Substitutions in a minibinder against Holliday junction resolvase

Target, Holliday junction resolvase: MFSNKKGYRVERKIRLMLSESGWHVIRSGGSLGEYDLIAFKRKKCVFFQVKSTSKKSLYYYGYSKPSFFGFPFLLVVDFGYGNIRILKPKKRVRSTEGEKFKEYLRKNT

Starting minibinder: MKKRKVSKKELKRIMKKLEKWFKKKGKEKQYNDLLEIVEENLAENGDKEILSEDMFDFLEALLKAIQ

A model of the two together, with the target as the first chain:
């Protein structure tokens, strides 16, 4: 599996946004790469996979179940130009789908 | 969702190791938030000795990730 250096920088951006919104974030050391981040705060825990693309759609072939250990699993996709989307995993993600990540963070602060 | 009776000793052992790690990293606030998540799971099951199997597995996975 290849991820480019921009994938790492996008993941760091998302981690910092979560931290600034009060989430405690642990980077996954998982060898399988099924999720990138474990985020928790009071009464909440969510697992995230972070993706980025310059295209109008992302095709996602990774872990597709809605949870890990009974906690939500969500896909965060950075389409660029401030357009960051969060949604349940699905095979094709268009840049207009899901919830805006900033709105998700505001609702869960 | 399966439920599992967890001995107080086993839960204490896991949580003590997690507490040590979070405190060592200067992250006591994060540990307190984790503790609230665990306590909510115990309350939802109506007994301080019953964790969901998912919660127990999560705690073990978290413990493994920090080692």
């Amino acid at each position: 599996m290849f991820s480019n250096k921009k994938g790492y920088r996008v993941e760091r951006k998302i981690r910092l946004m979560l931290s600034e919104s009060g989430w405690h974030v642990i980077r996954s050391g998982g060898s399988l790469g099924e999720y990138d981040l474990i985020a928790f705060k009071r009464k909440k825990c969510v697992f995230f996979q972070v993706k980025s693309t310059s295209k109008k759609s992302l095709y996602y072939y990774g872990y597709s179940k809605p949870s890990f250990f009974g906690f939500p699993f969500l896909l965060v996709v950075d389409f660029g130009y401030g357009n960051i989307r969060i949604l349940k995993p699905k095979k094709r993600v268009r840049s207009t789908e899901g919830e805006k990540f900033k709105e998700y963070l505001r609702k869960n602060t | 969702m399966k439920k599992r009776k967890v001995s107080k000793k086993e839960l204490k052992r896991i949580m003590k190791k997690l507490e040590k790690w979070f405190k060592k990293k200067g992250k006591e606030k994060q540990y307190n938030d984790l503790l609230e998540i665990v306590e909510e799971n115990l309350a939802e099951n109506g007994d301080k000795e019953i964790l969901s199997e998912d919660m127990f597995d999560f705690l073990e996975a978290l413990l493994k990730a920090i080692q």

All structures and binding outcomes here come from computation, and none has been measured.

Candidate 1 changes binder Lys29 to Arg. Under this substitution, the predicted affinity stays about where it was. Lys29, in helix 2, has no stable contact with the target, and Arg keeps its positive charge. The variant cannot be placed reliably on the target, so any new contact is unknown. The starting design remains the current lead.

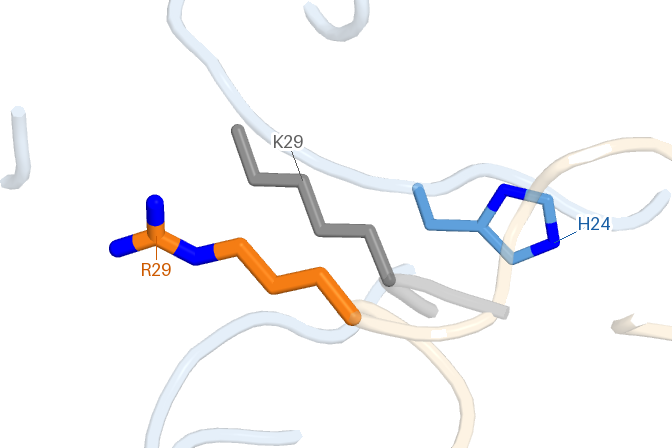
Binder Lys29 to Arg with target His24, showing the old side chain in gray, the new one in orange and the target in blue. Only one of the repeated predictions is pictured each time, with dashes for its possible hydrogen bonds; the text counts only contacts that most of the models share.

Candidate 2 changes Asp33 to Asn and Asp54 to Glu. With these introduced, the predicted affinity falls. In the current lead, Asp33 in helix 2 hydrogen-bonds to target His24 and rests against target Phe40 and Lys41, while Asp54 in helix 3 touches target Phe69. Asn removes a charge and Glu lengthens a side chain. Either could disturb the fit, but the variant's binding geometry is too uncertain to say which. Neither is kept.

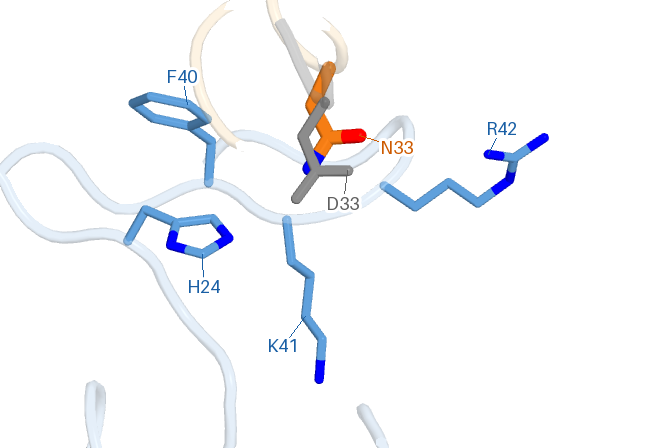
Binder Asp33 to Asn, with target His24, Phe40, Lys41 and Arg42.

Candidate 3 combines Asp33 to Gln, Asp57 to Met and Ala61 to Lys. Summary for this set: a predicted setback. It replaces the hydrogen-bond partner of target His24 along with two helix 3 residues that lie against target Phe69. All three new side chains are longer and might be hard to accommodate, though there is no dependable model of the complex to check this. The starting design stays.

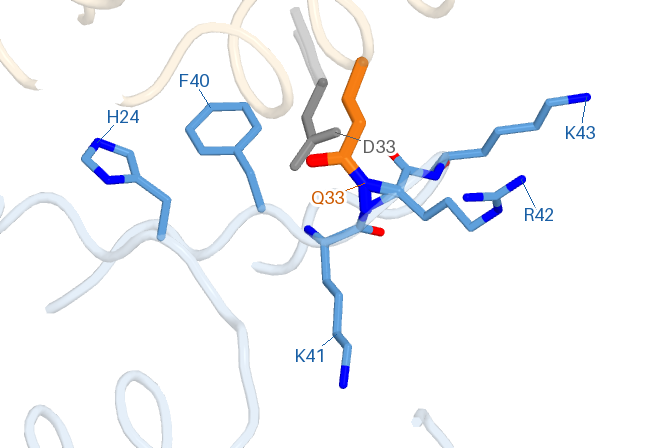
Binder Asp33 to Gln, with target His24, Phe40, Lys41, Arg42 and Lys43.

Candidate 4 changes Asp57 to Ser. Under this substitution, the computed affinity moves upward. Ser57 touches target Phe69 as Asp did, and over in helix 2, binder Glu40 gains a salt bridge to target Lys43. The binder may settle a little differently with Ser, but the contact at position 57 does not itself explain the gain. This candidate becomes the current lead.

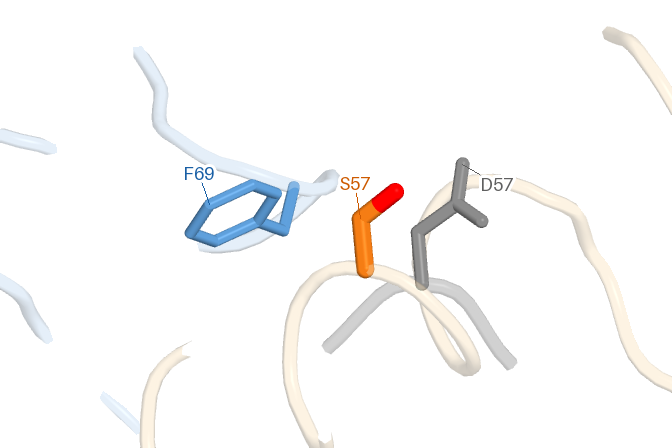
Binder Asp57 to Ser, with target Phe69.

Candidate 5 carries Asp54 to Glu, Phe58 to Leu and Leu62 to Phe, all in helix 3. With these in place, the expected affinity drops. In the current lead, Asp54 meets target Phe69, Leu62 meets target Ile38, and Phe58 sits among target Cys45, Phe47, Phe69 and Phe71. Leu would plausibly fill that aromatic cluster less well than Phe. The variant has no trustworthy placement, however, and the loss cannot be assigned to one substitution. All three are dropped.

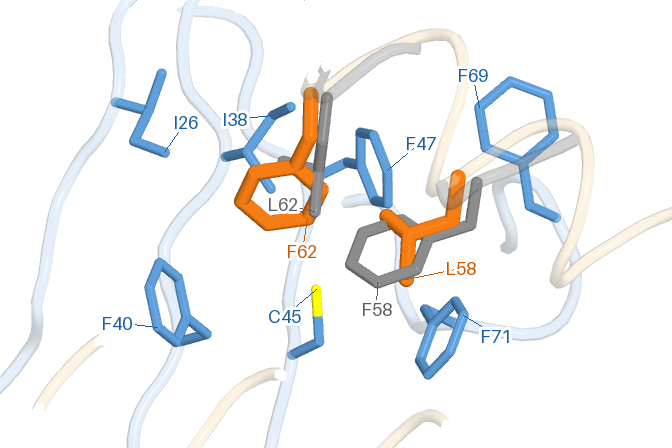
Binder Phe58 to Leu and Leu62 to Phe, with target Ile26, Ile38, Phe40, Cys45, Phe47, Phe69 and Phe71.

Candidate 6 changes only Phe58 to Ile. Summary for this substitution: a large predicted setback. No reliable bound arrangement emerges, but this time the loss belongs to a single position. Ile is hydrophobic too, yet it is smaller, branches next to the backbone and has no ring. The likely reading is that target Phe47, Phe69 and Phe71 need the reach and flat face of an aromatic partner. Phe58 stays.

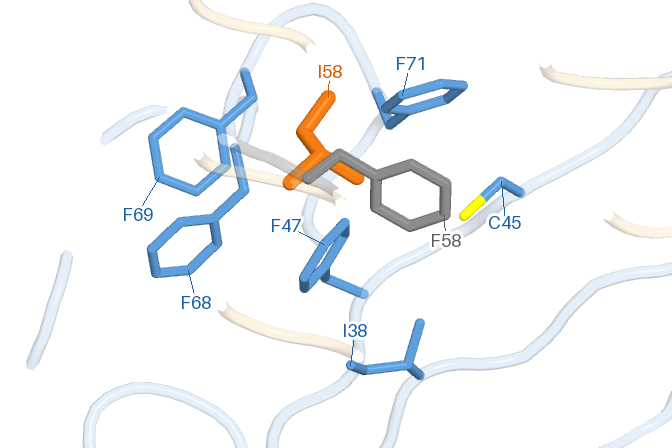
Binder Phe58 to Ile, with target Ile38, Cys45, Phe47, Phe68, Phe69 and Phe71.

Candidate 7 pairs Glu40 to Arg with Ser57 to Lys. Under this pair, the modelled affinity moves downward. Binder Glu40 forms a salt bridge with target Lys43 that Arg cannot make, and Lys57 puts a long, charged side chain where Ser touches target Phe69. Added positive charge may suit this Lys- and Arg-rich surface poorly, although the new contacts cannot be read with confidence. The current lead is unchanged.

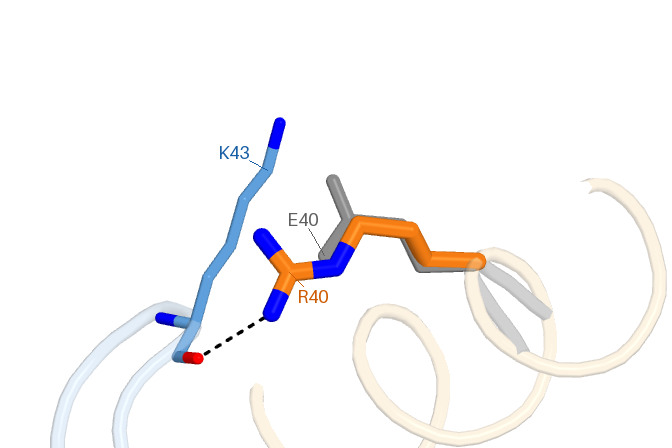
Binder Glu40 to Arg, with target Lys43.

Candidate 8 combines Leu34 to Ala, Glu36 to Lys and Phe58 to Leu. With these introduced, the predicted affinity falls sharply. Each alters an existing contact: Leu34 leans on target Phe40, Glu36 forms a salt bridge with target Arg42, and Phe58 occupies the aromatic cluster. Shrinking two hydrophobic side chains and reversing a charge could all contribute, and how the variant sits on the target is unresolved. None is carried forward.

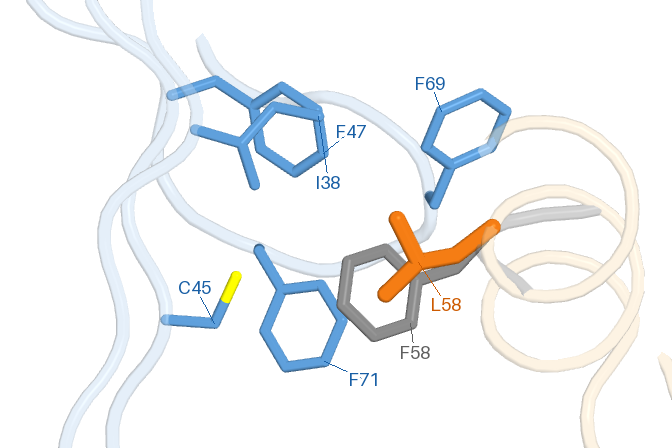
Binder Phe58 to Leu, with the variant overlaid on the earlier design's pose beside target Ile38, Cys45, Phe47, Phe69 and Phe71.

Candidate 9 changes Gln30 to Ala and Ala65 to Leu. Summary for the pair: a large predicted improvement. Ala30 in helix 2 keeps the contacts that Gln made with target His24 and Phe40, and neighbouring binder Lys29 now reaches His24 too. Near the end of helix 3, Ala65 only grazed target Ile26, Arg27 and Gly29, whereas Leu65 lies against target Ser28.

A compact residue at 30 may let helix 2 sit closer while Leu extends the packing of helix 3, but their shares cannot be separated. The gain comes even though binder Glu40 loses its contact and salt bridge with target Lys43, and binder Leu62 leaves target Ile38. Both substitutions join Ser57 in the current lead.

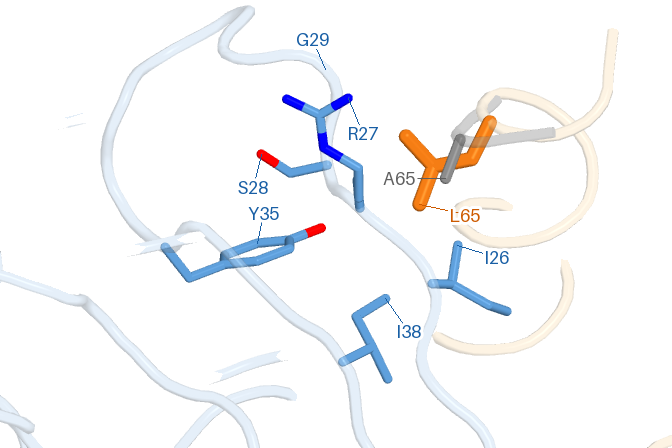
Binder Ala65 to Leu, with target Ile26, Arg27, Ser28, Gly29, Tyr35 and Ile38.

Candidate 10 changes Glu36 to Ile and Glu40 to Arg. Under these substitutions, the computed affinity moves steeply downward. The salt bridge from Glu36 to target Arg42 disappears, and Ile36 lies against target Lys43 instead. Arg40 also meets Lys43, which Glu40 only brushed, and binder Asp33 slips away from target Phe40 and Lys41. Removing two acidic groups and adding a basic one beside this positive loop probably spoils the charge match. The current lead keeps both glutamates.

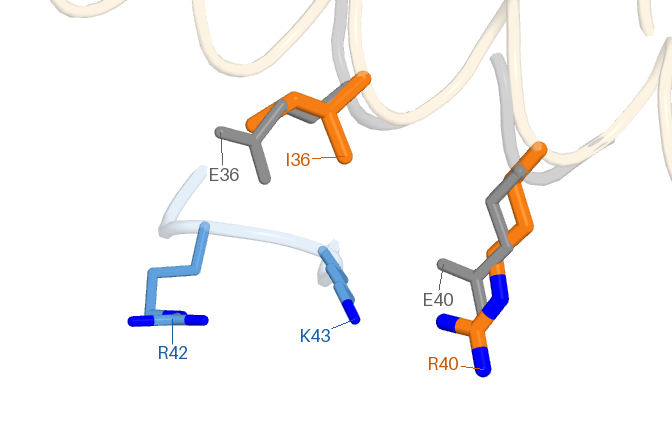
Binder Glu36 to Ile and Glu40 to Arg, with target Arg42 and Lys43.

Candidate 11 carries Ala30 to Glu, Asp54 to Glu and Ser57 to Glu. With all three introduced, the expected affinity falls a long way. Glu30 still touches target His24 and Phe40, and Glu54 and Glu57 still touch target Phe69. Binder Met55 gains a contact with target Phe71, while binder Lys29 loses target His24. These modest shifts do not account for so large a loss. One possibility is the cost of partly burying carboxylates against aromatic rings. The set is discarded.

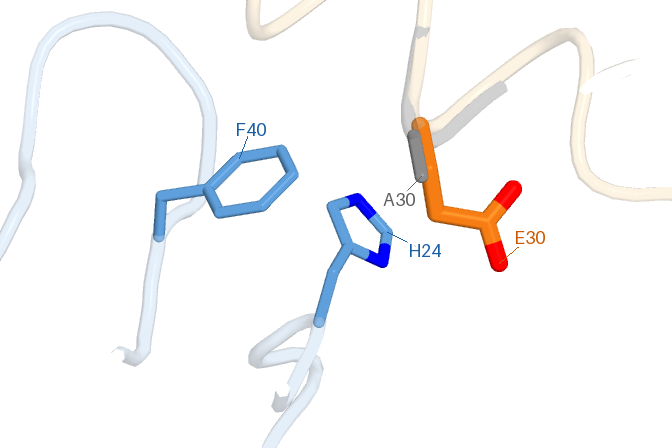
Binder Ala30 to Glu, with target His24 and Phe40.

Candidate 12 combines Glu44 to Lys, Leu51 to Val and Ala61 to Thr. Summary for this set: a predicted improvement. Binder positions 44, in helix 2, and 51, in a loop, have no persistent target contact before or after. Thr61 rests on target Phe69 as Ala did, and binder Leu62 regains target Ile38. The slightly larger Thr may fit more snugly, or the other two substitutions may act indirectly through the binder's fold. All three pass into the current lead.

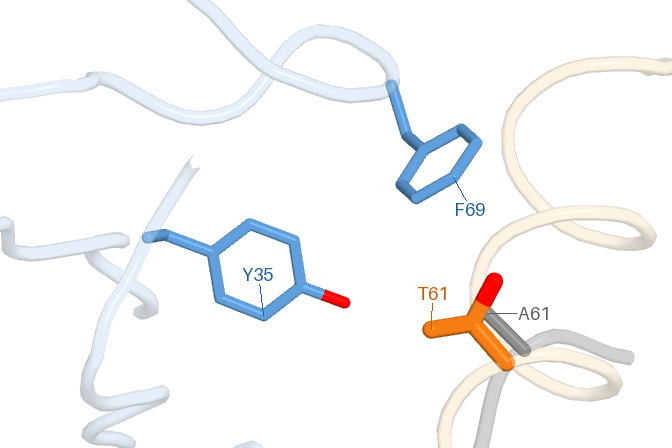
Binder Ala61 to Thr, with target Tyr35 and Phe69.

Candidate 13 changes Ser57 to Glu alone. Under this substitution, the modelled affinity is essentially unmoved. Glu touches target Phe69 just as Ser does. A negative charge is therefore tolerated here, which argues against charge removal as the whole explanation for candidate 4. It also suggests that the loss in candidate 11 owes more to Glu30, Glu54 or the combination, though the surrounding sequence now differs. Ser57 is retained.

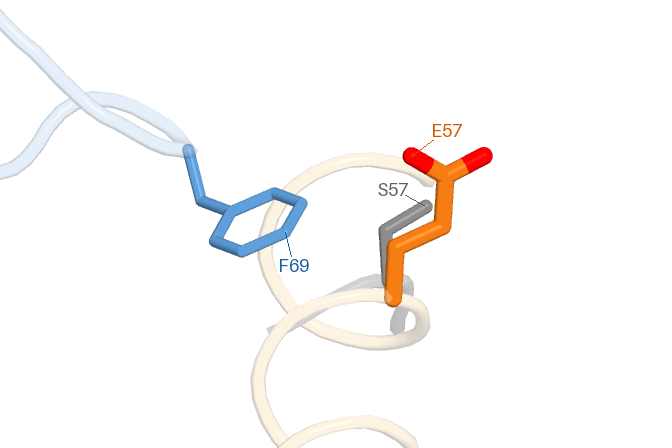
Binder Ser57 to Glu, with target Phe69.

Candidate 14 changes Ser57 to Leu. With Leu introduced, the predicted affinity holds roughly steady. The contact with target Phe69 persists, but a hydrophobic side chain brings no clear benefit. Since Ser, Glu and Leu fare alike, position 57 probably lies at the partly exposed rim of the interface. The current lead stands.

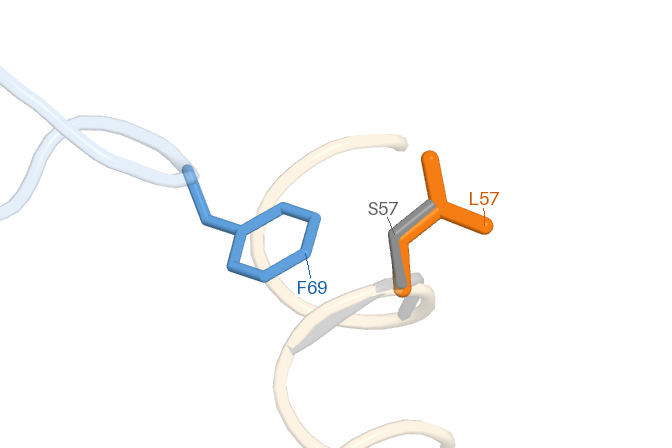
Binder Ser57 to Leu, with target Phe69.

Candidate 15 carries Ile50 to Thr, Ser57 to Glu and Leu62 to Ile. Summary for the three: a neutral change in predicted affinity. Binder loop position 50 has no lasting target contact in either form, and Glu57 again meets target Phe69. Ile62 touches target Ile26 where Leu touched target Ile38, so one aliphatic contact may substitute for another. None of these is adopted.

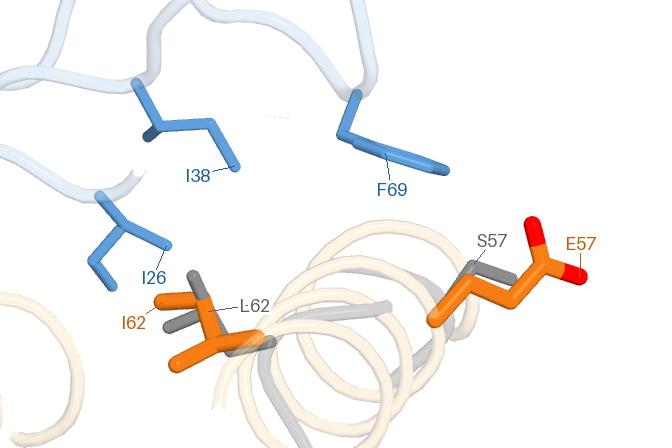
Binder Leu62 to Ile and Ser57 to Glu, with target Ile26, Ile38 and Phe69.

Candidate 16 combines Ala30 to Gly, Glu36 to Leu and Leu62 to Ala. Under these substitutions, the computed affinity moves far downward. Gly30 only skims target His24 and Phe40, against which Ala was seated. Leu36 gives up the salt bridge and scarcely reaches target Arg42 or Lys43. Ala62 loses target Ile38 and just brushes target Ile26. Binder Phe58 and Leu65 pick up contacts with Ile38, evidently without making up the difference. Gly may also destabilize helix 2, but no single cause is isolated. The set is not kept.

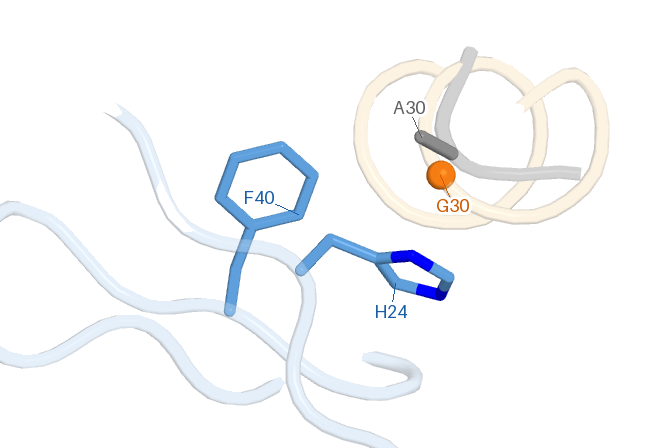
Binder Ala30 to Gly, with target His24 and Phe40.

The best design overall is candidate 12, which is predicted to bind far better than the start and has a confidently modelled interface. It carries Gln30 to Ala, Glu44 to Lys, Leu51 to Val, Asp57 to Ser, Ala61 to Thr and Ala65 to Leu.

Final minibinder: MKKRKVSKKELKRIMKKLEKWFKKKGKEKAYNDLLEIVEENLAKNGDKEIVSEDMFSFLETLLKLIQ

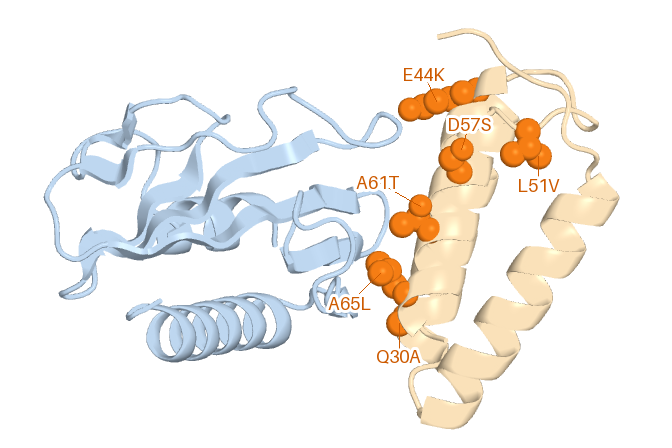
The whole final complex, with the target in pale blue, the binder in pale orange and the side chains that differ from the start as orange spheres.

For this target, the predictions favor two helices that cover a hydrophobic patch and bring acidic side chains to its basic edge. On binder helix 3, the clearest preference is for Phe at 58, set among target Cys45, Phe47, Phe69 and Phe71. Around it, the favored design has an aliphatic residue at 62, Leu or apparently Ile, facing target Ile38 or Ile26, and Leu65 reaching target Ile26 and Ser28. Binder Asp54, Ser57 and Thr61 flank target Phe69. Position 57 is permissive: Ser improves on Asp, and Glu and Leu do about as well as Ser.

On binder helix 2, the predictions favor a compact Ala30 against target His24 and Phe40, Asp33 hydrogen-bonded to His24, and Glu36 paired with target Arg42. Hydrophobic binder Leu34 and Ile37, with Phe22 from helix 1, cover target Phe40. The salt bridge from binder Glu40 to target Lys43 appears dispensable.

The firmest predicted warning is against Ile at 58. Others rest on combined substitutions and are less certain: Leu at 58, replacing Asp33 or Glu36, Gly or Glu at 30, Glu at 54, Arg at 40, and trimming Leu34 or Leu62 to Ala.